The binder, a nanobody, covers a helix and neighbouring loops on the UPF0102 protein BGP75_09550 from Oceanospirillales, a surface that mixes hydrophobic and polar side chains.

Target sequence: MSRQHGNAIEQQALDYLSRQGLKLVTRNFNTKMGEIDLIMQDGKTLVFVEVRYRKSPLFGNSAESVTWRKQKKLTLTAEFFLQRNSQMQNYPCRFDVIACSPGKNTADINWIKNAFQP

Starting nanobody: QVQLQESGGGLEQPGGSLRLSCATSGVNFVIEAMGWYRQAPGKQRELVATFELLGRTKYADFVEGRFTISRDNAKNTVYLQMNGLRPEDTAVYYCHARLYDIDLDPDHSYWGQGTQVTVSS

Computed backbone of the complex, before any changes:
């Protein structure tokens, strides 16, 4: 996937979540431990979002199970975010996946809330 | 280099309260777990309470709801509020941190020097 295509997919995910009432906190939060694509706020809840693109929408609906190794990296990266943003340290947290696949004009989006428990 | 500094121990009467503090001086780590262990004379060191990733907490069964662990990320400090103190709580209380440092060895554990808590009968 080209960098411009990946950026466009991420922007579509952000736009979708914003239309659902979530508020952007930051995007592309990078650490040496890992990266979180979008950090959003859903009311008083912090939502750490992994955005995925799949070439075929037909059969890989598995939120695409976030592997235990990726789950650990996301959890540590989220914790680092909280330690650097102490005003949010007591917010409830969840991890969501936005699974994007080819659509007619824009990507088809499948939003999986609570894709894993940390 | 990470250092842990405990404070807040002392002498108290049964039913009384104490608040322990543990401050860390490190900056380039994710604190995976930070909490308190205790050791009475002649006994093994045992977990009291720990603050883990994303706000999860664990308490030893003997705590029985009397102690509360909390964390202030702005101050890199963990607190143990100890209420309903009993003579059996008499021990040296040690701060413990497990750190994740992706540049070095992610399994580093650090211990404080210990603070004495004495509950007189």

All structures and binding outcomes here are predicted, and none is measured. Numbering is sequential along each chain and follows no antibody scheme. Mutations are always in the binder, and each round modifies the running best and is compared with it.

Q: Round 1 makes L54D and R56N in CDR2 and I102N in CDR3. What happens?

A: Predicted binding is far weaker, and the variant cannot be placed reliably. Leu54 had nestled among target Thr75, Ala78, Glu79, Phe95 and Pro118, Arg56 had hydrogen-bonded to the Pro118 backbone, and Ile102 had rested on target Lys32 and Met33. Losing two hydrophobic side chains and bringing a negative charge near Glu79 could both hurt, but the effects cannot be separated.

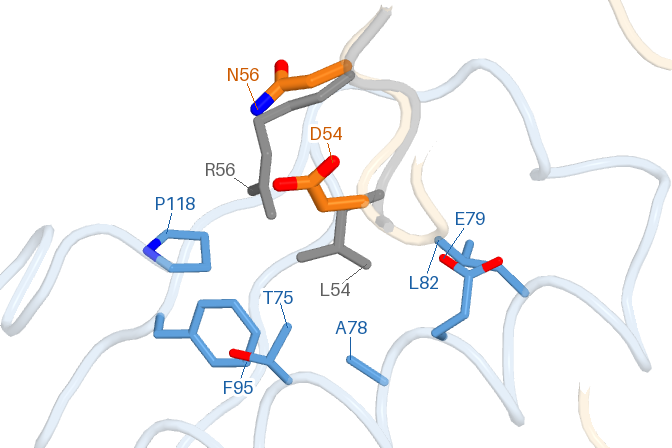
L54D and R56N laid onto the earlier pose near target Glu79, Phe95 and Pro118, with old side chains gray, new ones orange and target residues blue. Each close-up shows one of several predicted models, with close polar atoms joined by dashes; the description keeps to bonds found in a majority of the models.

Q: How do E32I in CDR1 and Y100H in CDR3 fare in round 2?

A: The pair ranks better and is carried forward. Glu32 had no stable partner, whereas Ile32 grazes target Leu76. His100 keeps the tyrosine's contacts with target Met33 and Leu76, while binder Leu53 loses touch with Leu76. Removing a charge beside this hydrophobic patch may help, though either mutation could be responsible.

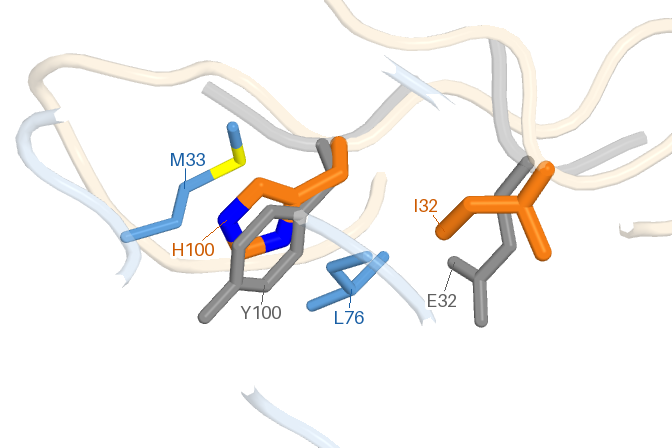
Y100H and E32I beside target Met33 and Leu76.

Q: Round 3 tries F29P in CDR1 and L53V in CDR2. What is the result?

A: The variant is predicted to bind more weakly. Val53 still meets target Thr75 and Glu79, but Pro29 brushes only target Gln83, where phenylalanine also reached Arg84. Binder Ile31 no longer lies against Gln83, and binder Arg71 loses a backbone hydrogen bond to target Gln89. Proline may distort CDR1, or valine may fill its space less well.

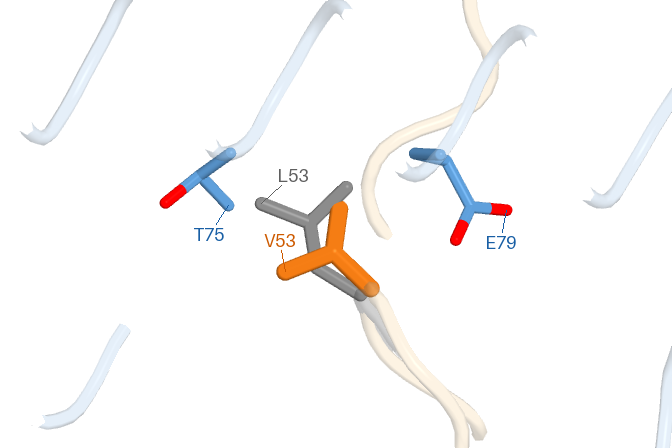
L53V beside target Thr75 and Glu79.

Q: What does H108E in CDR3 do in round 4?

A: It is predicted to be harmless, with no gain, and is not kept. Neither side chain engages the target steadily. The backbone bond from binder Arg71 to target Gln89 disappears here too, so that loss alone need not be costly.

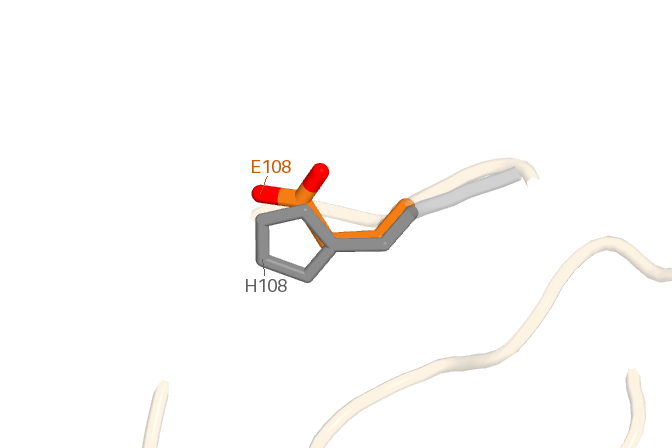
H108E, with no target residue close enough to draw.

Q: And I31T in CDR1, in round 5?

A: Predicted binding is about the same, and Ile31 stays. Threonine retains the backbone hydrogen bond to target Gln83 but gives up isoleucine's snug contact with it, and binder Ile102 slips off target Lys32. Apparently a smaller, polar side chain can serve here.

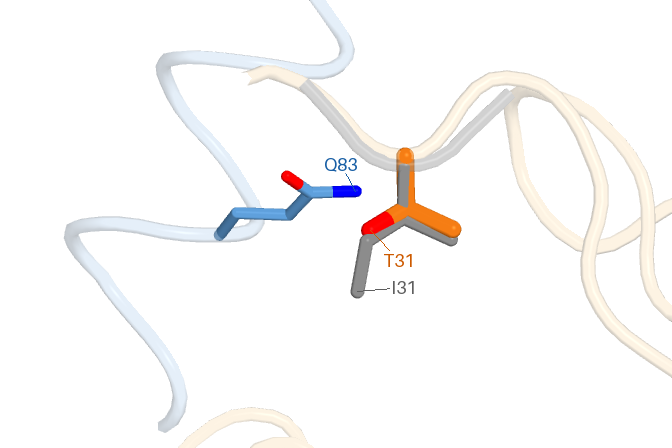
I31T beside target Gln83.

Q: Round 6 combines N28D, L53M and D101L, one in each CDR. How does it rank?

A: It ranks better and becomes the running best. Met53 lies against target Thr75 and Glu79 as leucine did, positions 28 and 101 have no lasting contacts before or after, and binder Leu54 loses touch with Thr75. Flexible methionine may fit the helix more comfortably, but the contacts do not explain the gain.

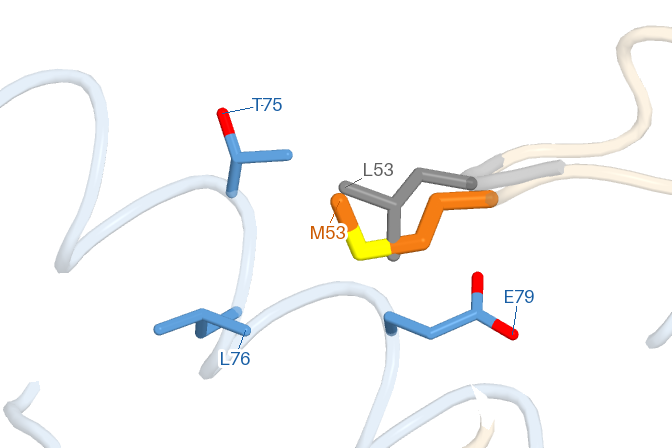
L53M near target Thr75, Leu76 and Glu79.

Q: Round 7 makes the reversions M53L and H100Y and adds S109D in CDR3. What follows?

A: Together they are predicted to diminish binding. Leu53 still touches target Thr75 and Glu79, Tyr100 still touches target Met33 and Leu76, and position 109 remains without a partner. This fits a preference for Met53 or His100, although Asp109 could also be the cause.

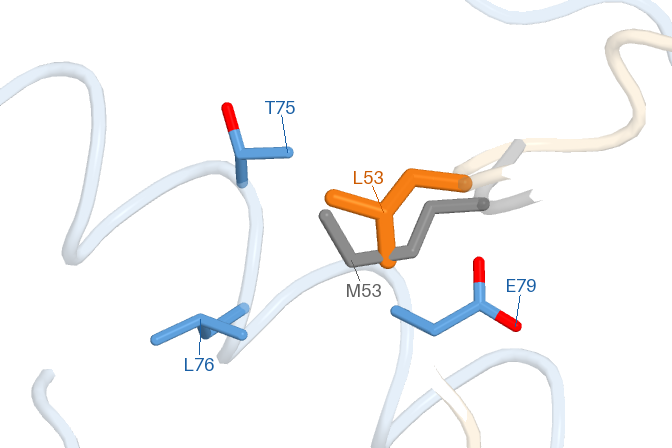
M53L near target Thr75, Leu76 and Glu79.

Q: What comes of G55N in CDR2 in round 8?

A: The ranking is essentially unchanged, so Gly55 stays. Unlike glycine, asparagine hydrogen-bonds to the backbones of target Gln89 and Tyr91 and leans on Asn90. Binder Leu54 gains target Cys93, binder Arg71 rearranges its bond to Gln89, and binder Asn73 loses target Ser86. The new bonds may merely replace bonds to water.

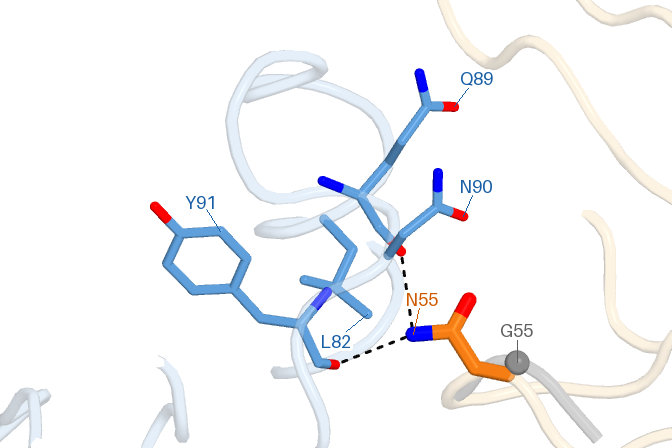
G55N beside target Gln89, Asn90 and Tyr91.

Q: Round 9 brings I31M in CDR1, L54H in CDR2 and D103E in CDR3. What is the effect?

A: The set is predicted to be very harmful, and no dependable complex emerges. Ile31 had contacted target Gln83, Asp103 had formed a salt bridge with target Lys32, and Leu54 had filled the hollow by target Ala78, Phe95 and Pro118. Polar histidine may suit that hollow poorly, though the other mutations could contribute.

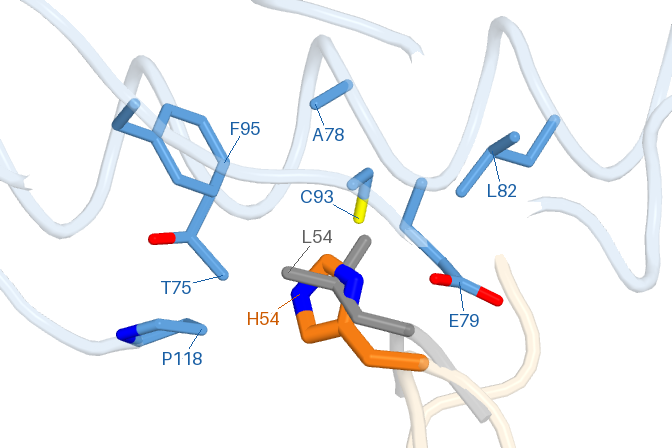
L54H near target Ala78, Glu79, Phe95 and Pro118.

Q: How does round 10 go, with I32L in CDR1 and L54S and R56E in CDR2?

A: Predicted binding is much weaker, and the binder's placement is uncertain. Ile32 had only grazed target Leu76, and Arg56 had bonded to the backbone of target Pro118. Leu54 is the likeliest loss, since small, polar serine would leave its hollow largely empty.

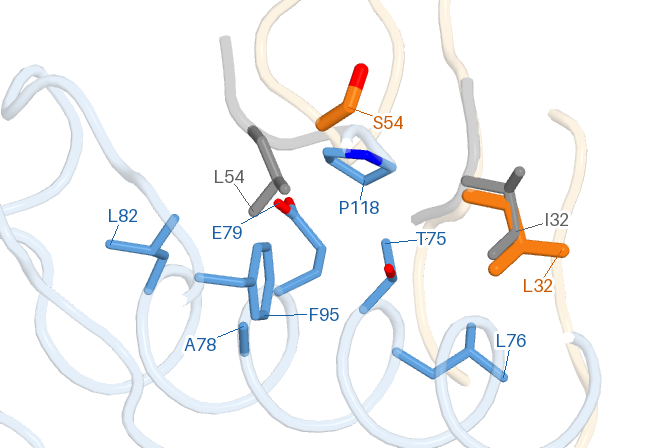
L54S and I32L laid onto the earlier pose near target Leu76, Ala78, Phe95 and Pro118.

Q: What about P106E in CDR3, in round 11?

A: It is predicted to boost binding and joins the running best. Neither residue holds a contact with the target, and binder Arg71 loses its backbone bond to target Gln89, so the contacts offer no explanation. A change in loop shape or overall charge is possible.

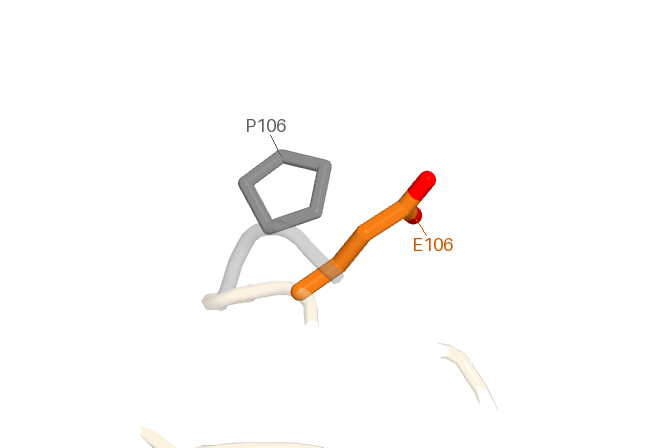
P106E, with no target residue close enough to draw.

Q: Round 12 pairs G55N with R56E in CDR2. Where does it land?

A: It ranks about level and is set aside. Asn55 again engages target Gln89, Asn90 and Tyr91. Arg56 by now only skims target Pro118, and glutamate loses even that. Tolerance of this charge reversal suggests that R56E was not the main problem in round 10.

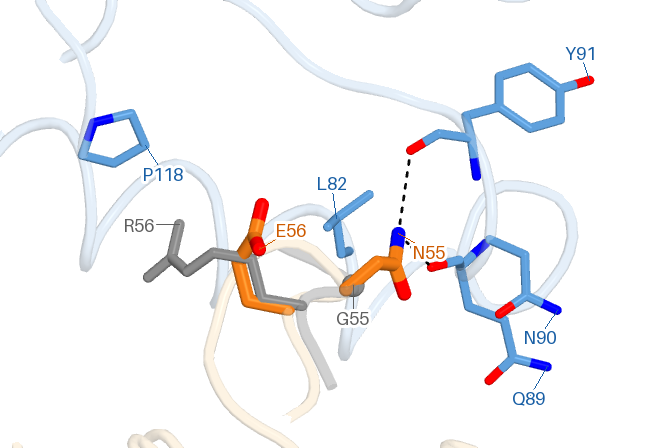
G55N and R56E near target Gln89, Asn90, Tyr91 and Pro118.

Q: In round 13, what do F29Y and I31T in CDR1 and L54Y in CDR2 do?

A: The variant ranks worse. Tyr54 keeps leucine's contacts, reaches target Leu82 and Cys93, and adds hydrogen bonds to the backbones of target Thr75 and Glu79. However, binder Asn73 loses its bond to the Leu82 backbone and its contact with target Ser86. Tyr29 brushes target Phe80 in place of Arg84, and Thr31 keeps only its backbone bond to target Gln83. Since I31T alone was neutral, suspicion falls on the tyrosines, with Tyr54 perhaps crowding the hollow.

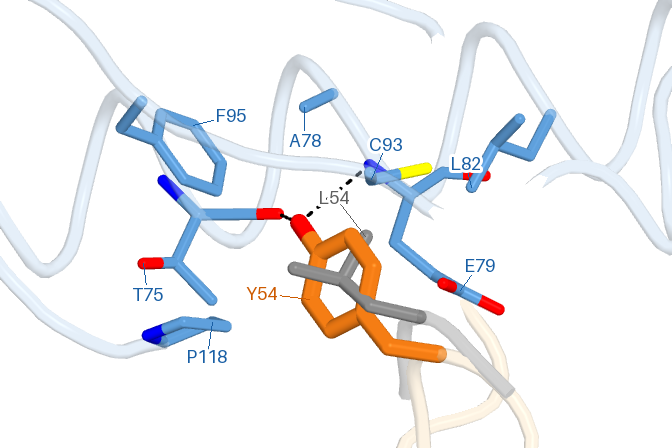
L54Y among target Thr75, Glu79, Leu82, Cys93 and Phe95.

Q: What does round 14 show for T57K in CDR2?

A: Predicted binding hardly moves, and Thr57 stays. Neither residue finds a steady target partner. Binder Arg71 regains its backbone bond to target Gln89 with no evident benefit.

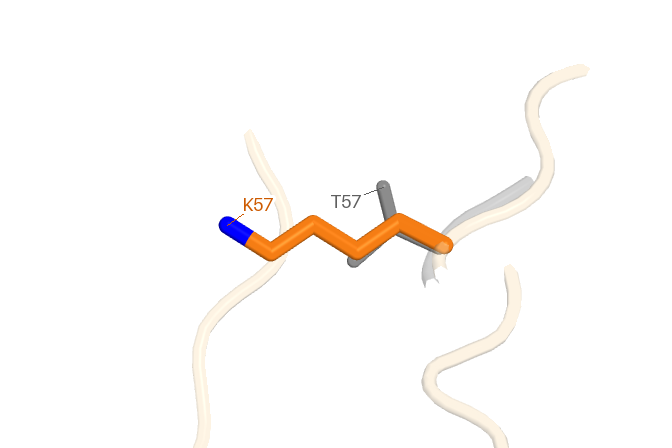
T57K, with no target residue close enough to draw.

Q: Round 15 puts G55N and T57K together. How do they fare?

A: The pair is predicted to be harmless but no help, and is dropped. Asn55 makes its familiar bonds to the backbones of target Gln89 and Tyr91, while Lys57 stays unengaged. Binder Leu54 again gains target Cys93 as binder Asn73 loses target Ser86, possibly an even trade.

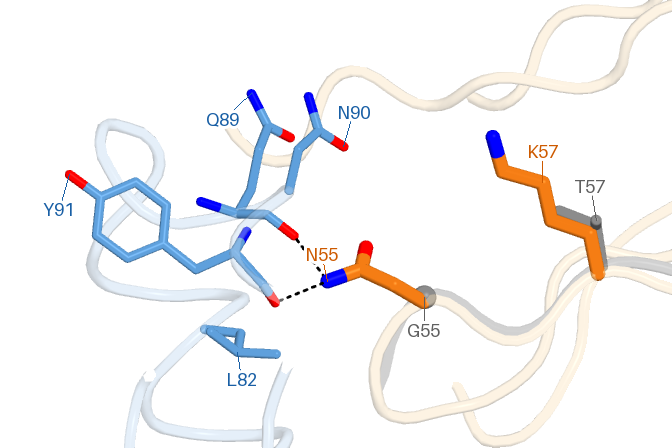
G55N and T57K, with target Gln89, Asn90 and Tyr91.

Q: Round 16 tests V30L, M53Y and H100F, one in each CDR. What happens?

A: The variant is predicted to bind far more weakly. Val30 had sat against target Met33, Leu76, Glu79 and Phe80. Leu30 trades Met33 for target Gln83, which binder Ile31 no longer rests against. Tyr53 and Phe100 keep their predecessors' partners, and binder Arg71 regains its backbone bond to target Gln89. The larger side chains may crowd the helix, but no single one can be blamed.

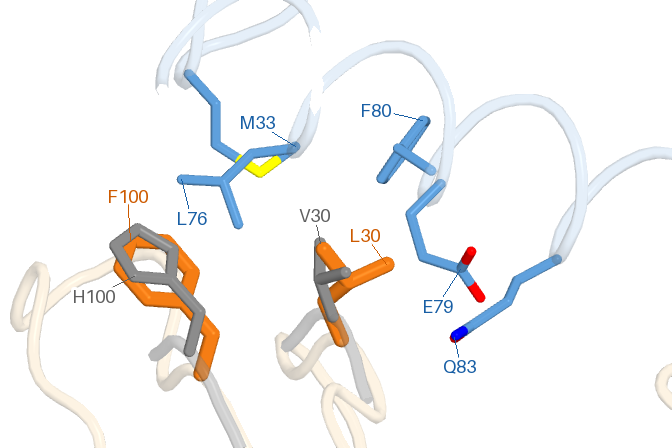
V30L and H100F near target Met33, Leu76, Glu79, Phe80 and Gln83.

The overall best design comes from round 11 and carries N28D, E32I, L53M, Y100H, D101L and P106E. It ranks far better than the start, and its interface is predicted with confidence.

Final nanobody: QVQLQESGGGLEQPGGSLRLSCATSGVDFVIIAMGWYRQAPGKQRELVATFEMLGRTKYADFVEGRFTISRDNAKNTVYLQMNGLRPEDTAVYYCHARLHLIDLDEDHSYWGQGTQVTVSS

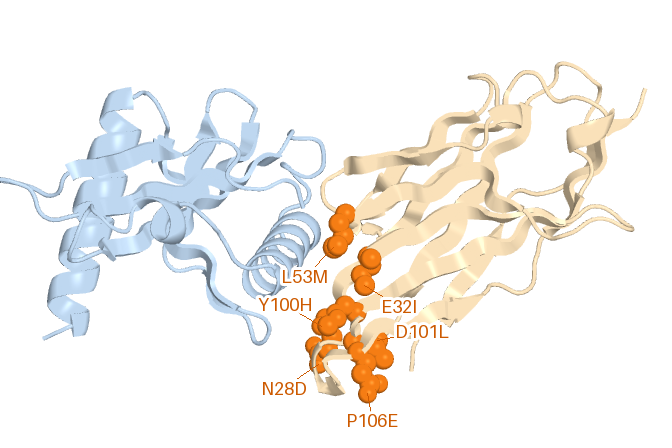
The final complex, with the target pale blue, the binder pale orange and side chains that differ from the start as orange spheres.

The predictions favor a medium-sized hydrophobic side chain, Leu54, in the hollow formed by target Thr75, Ala78, Glu79, Phe95 and Pro118. Every variant replacing it ranked worse, though always alongside other mutations. They also favor compact Val30, His100 and Ile102 over the patch of target Met33, Leu76 and Phe80, with Met53 against the helix.

The favored design adds salt bridges from Arg71 to target Glu79 and from Asp103 to target Lys32. Its Ile31 backbone bonds to target Gln83, and Asn73 bonds to target Leu82 and Gln89. Positions 31, 55, 56, 57 and 108 tolerated substitutions without gain, while Glu106 is favored despite having no steady contact.

The predictions argue against small or polar residues at 54, against enlarging 30, 53 and 100 together, and against assuming that more contacts mean tighter binding.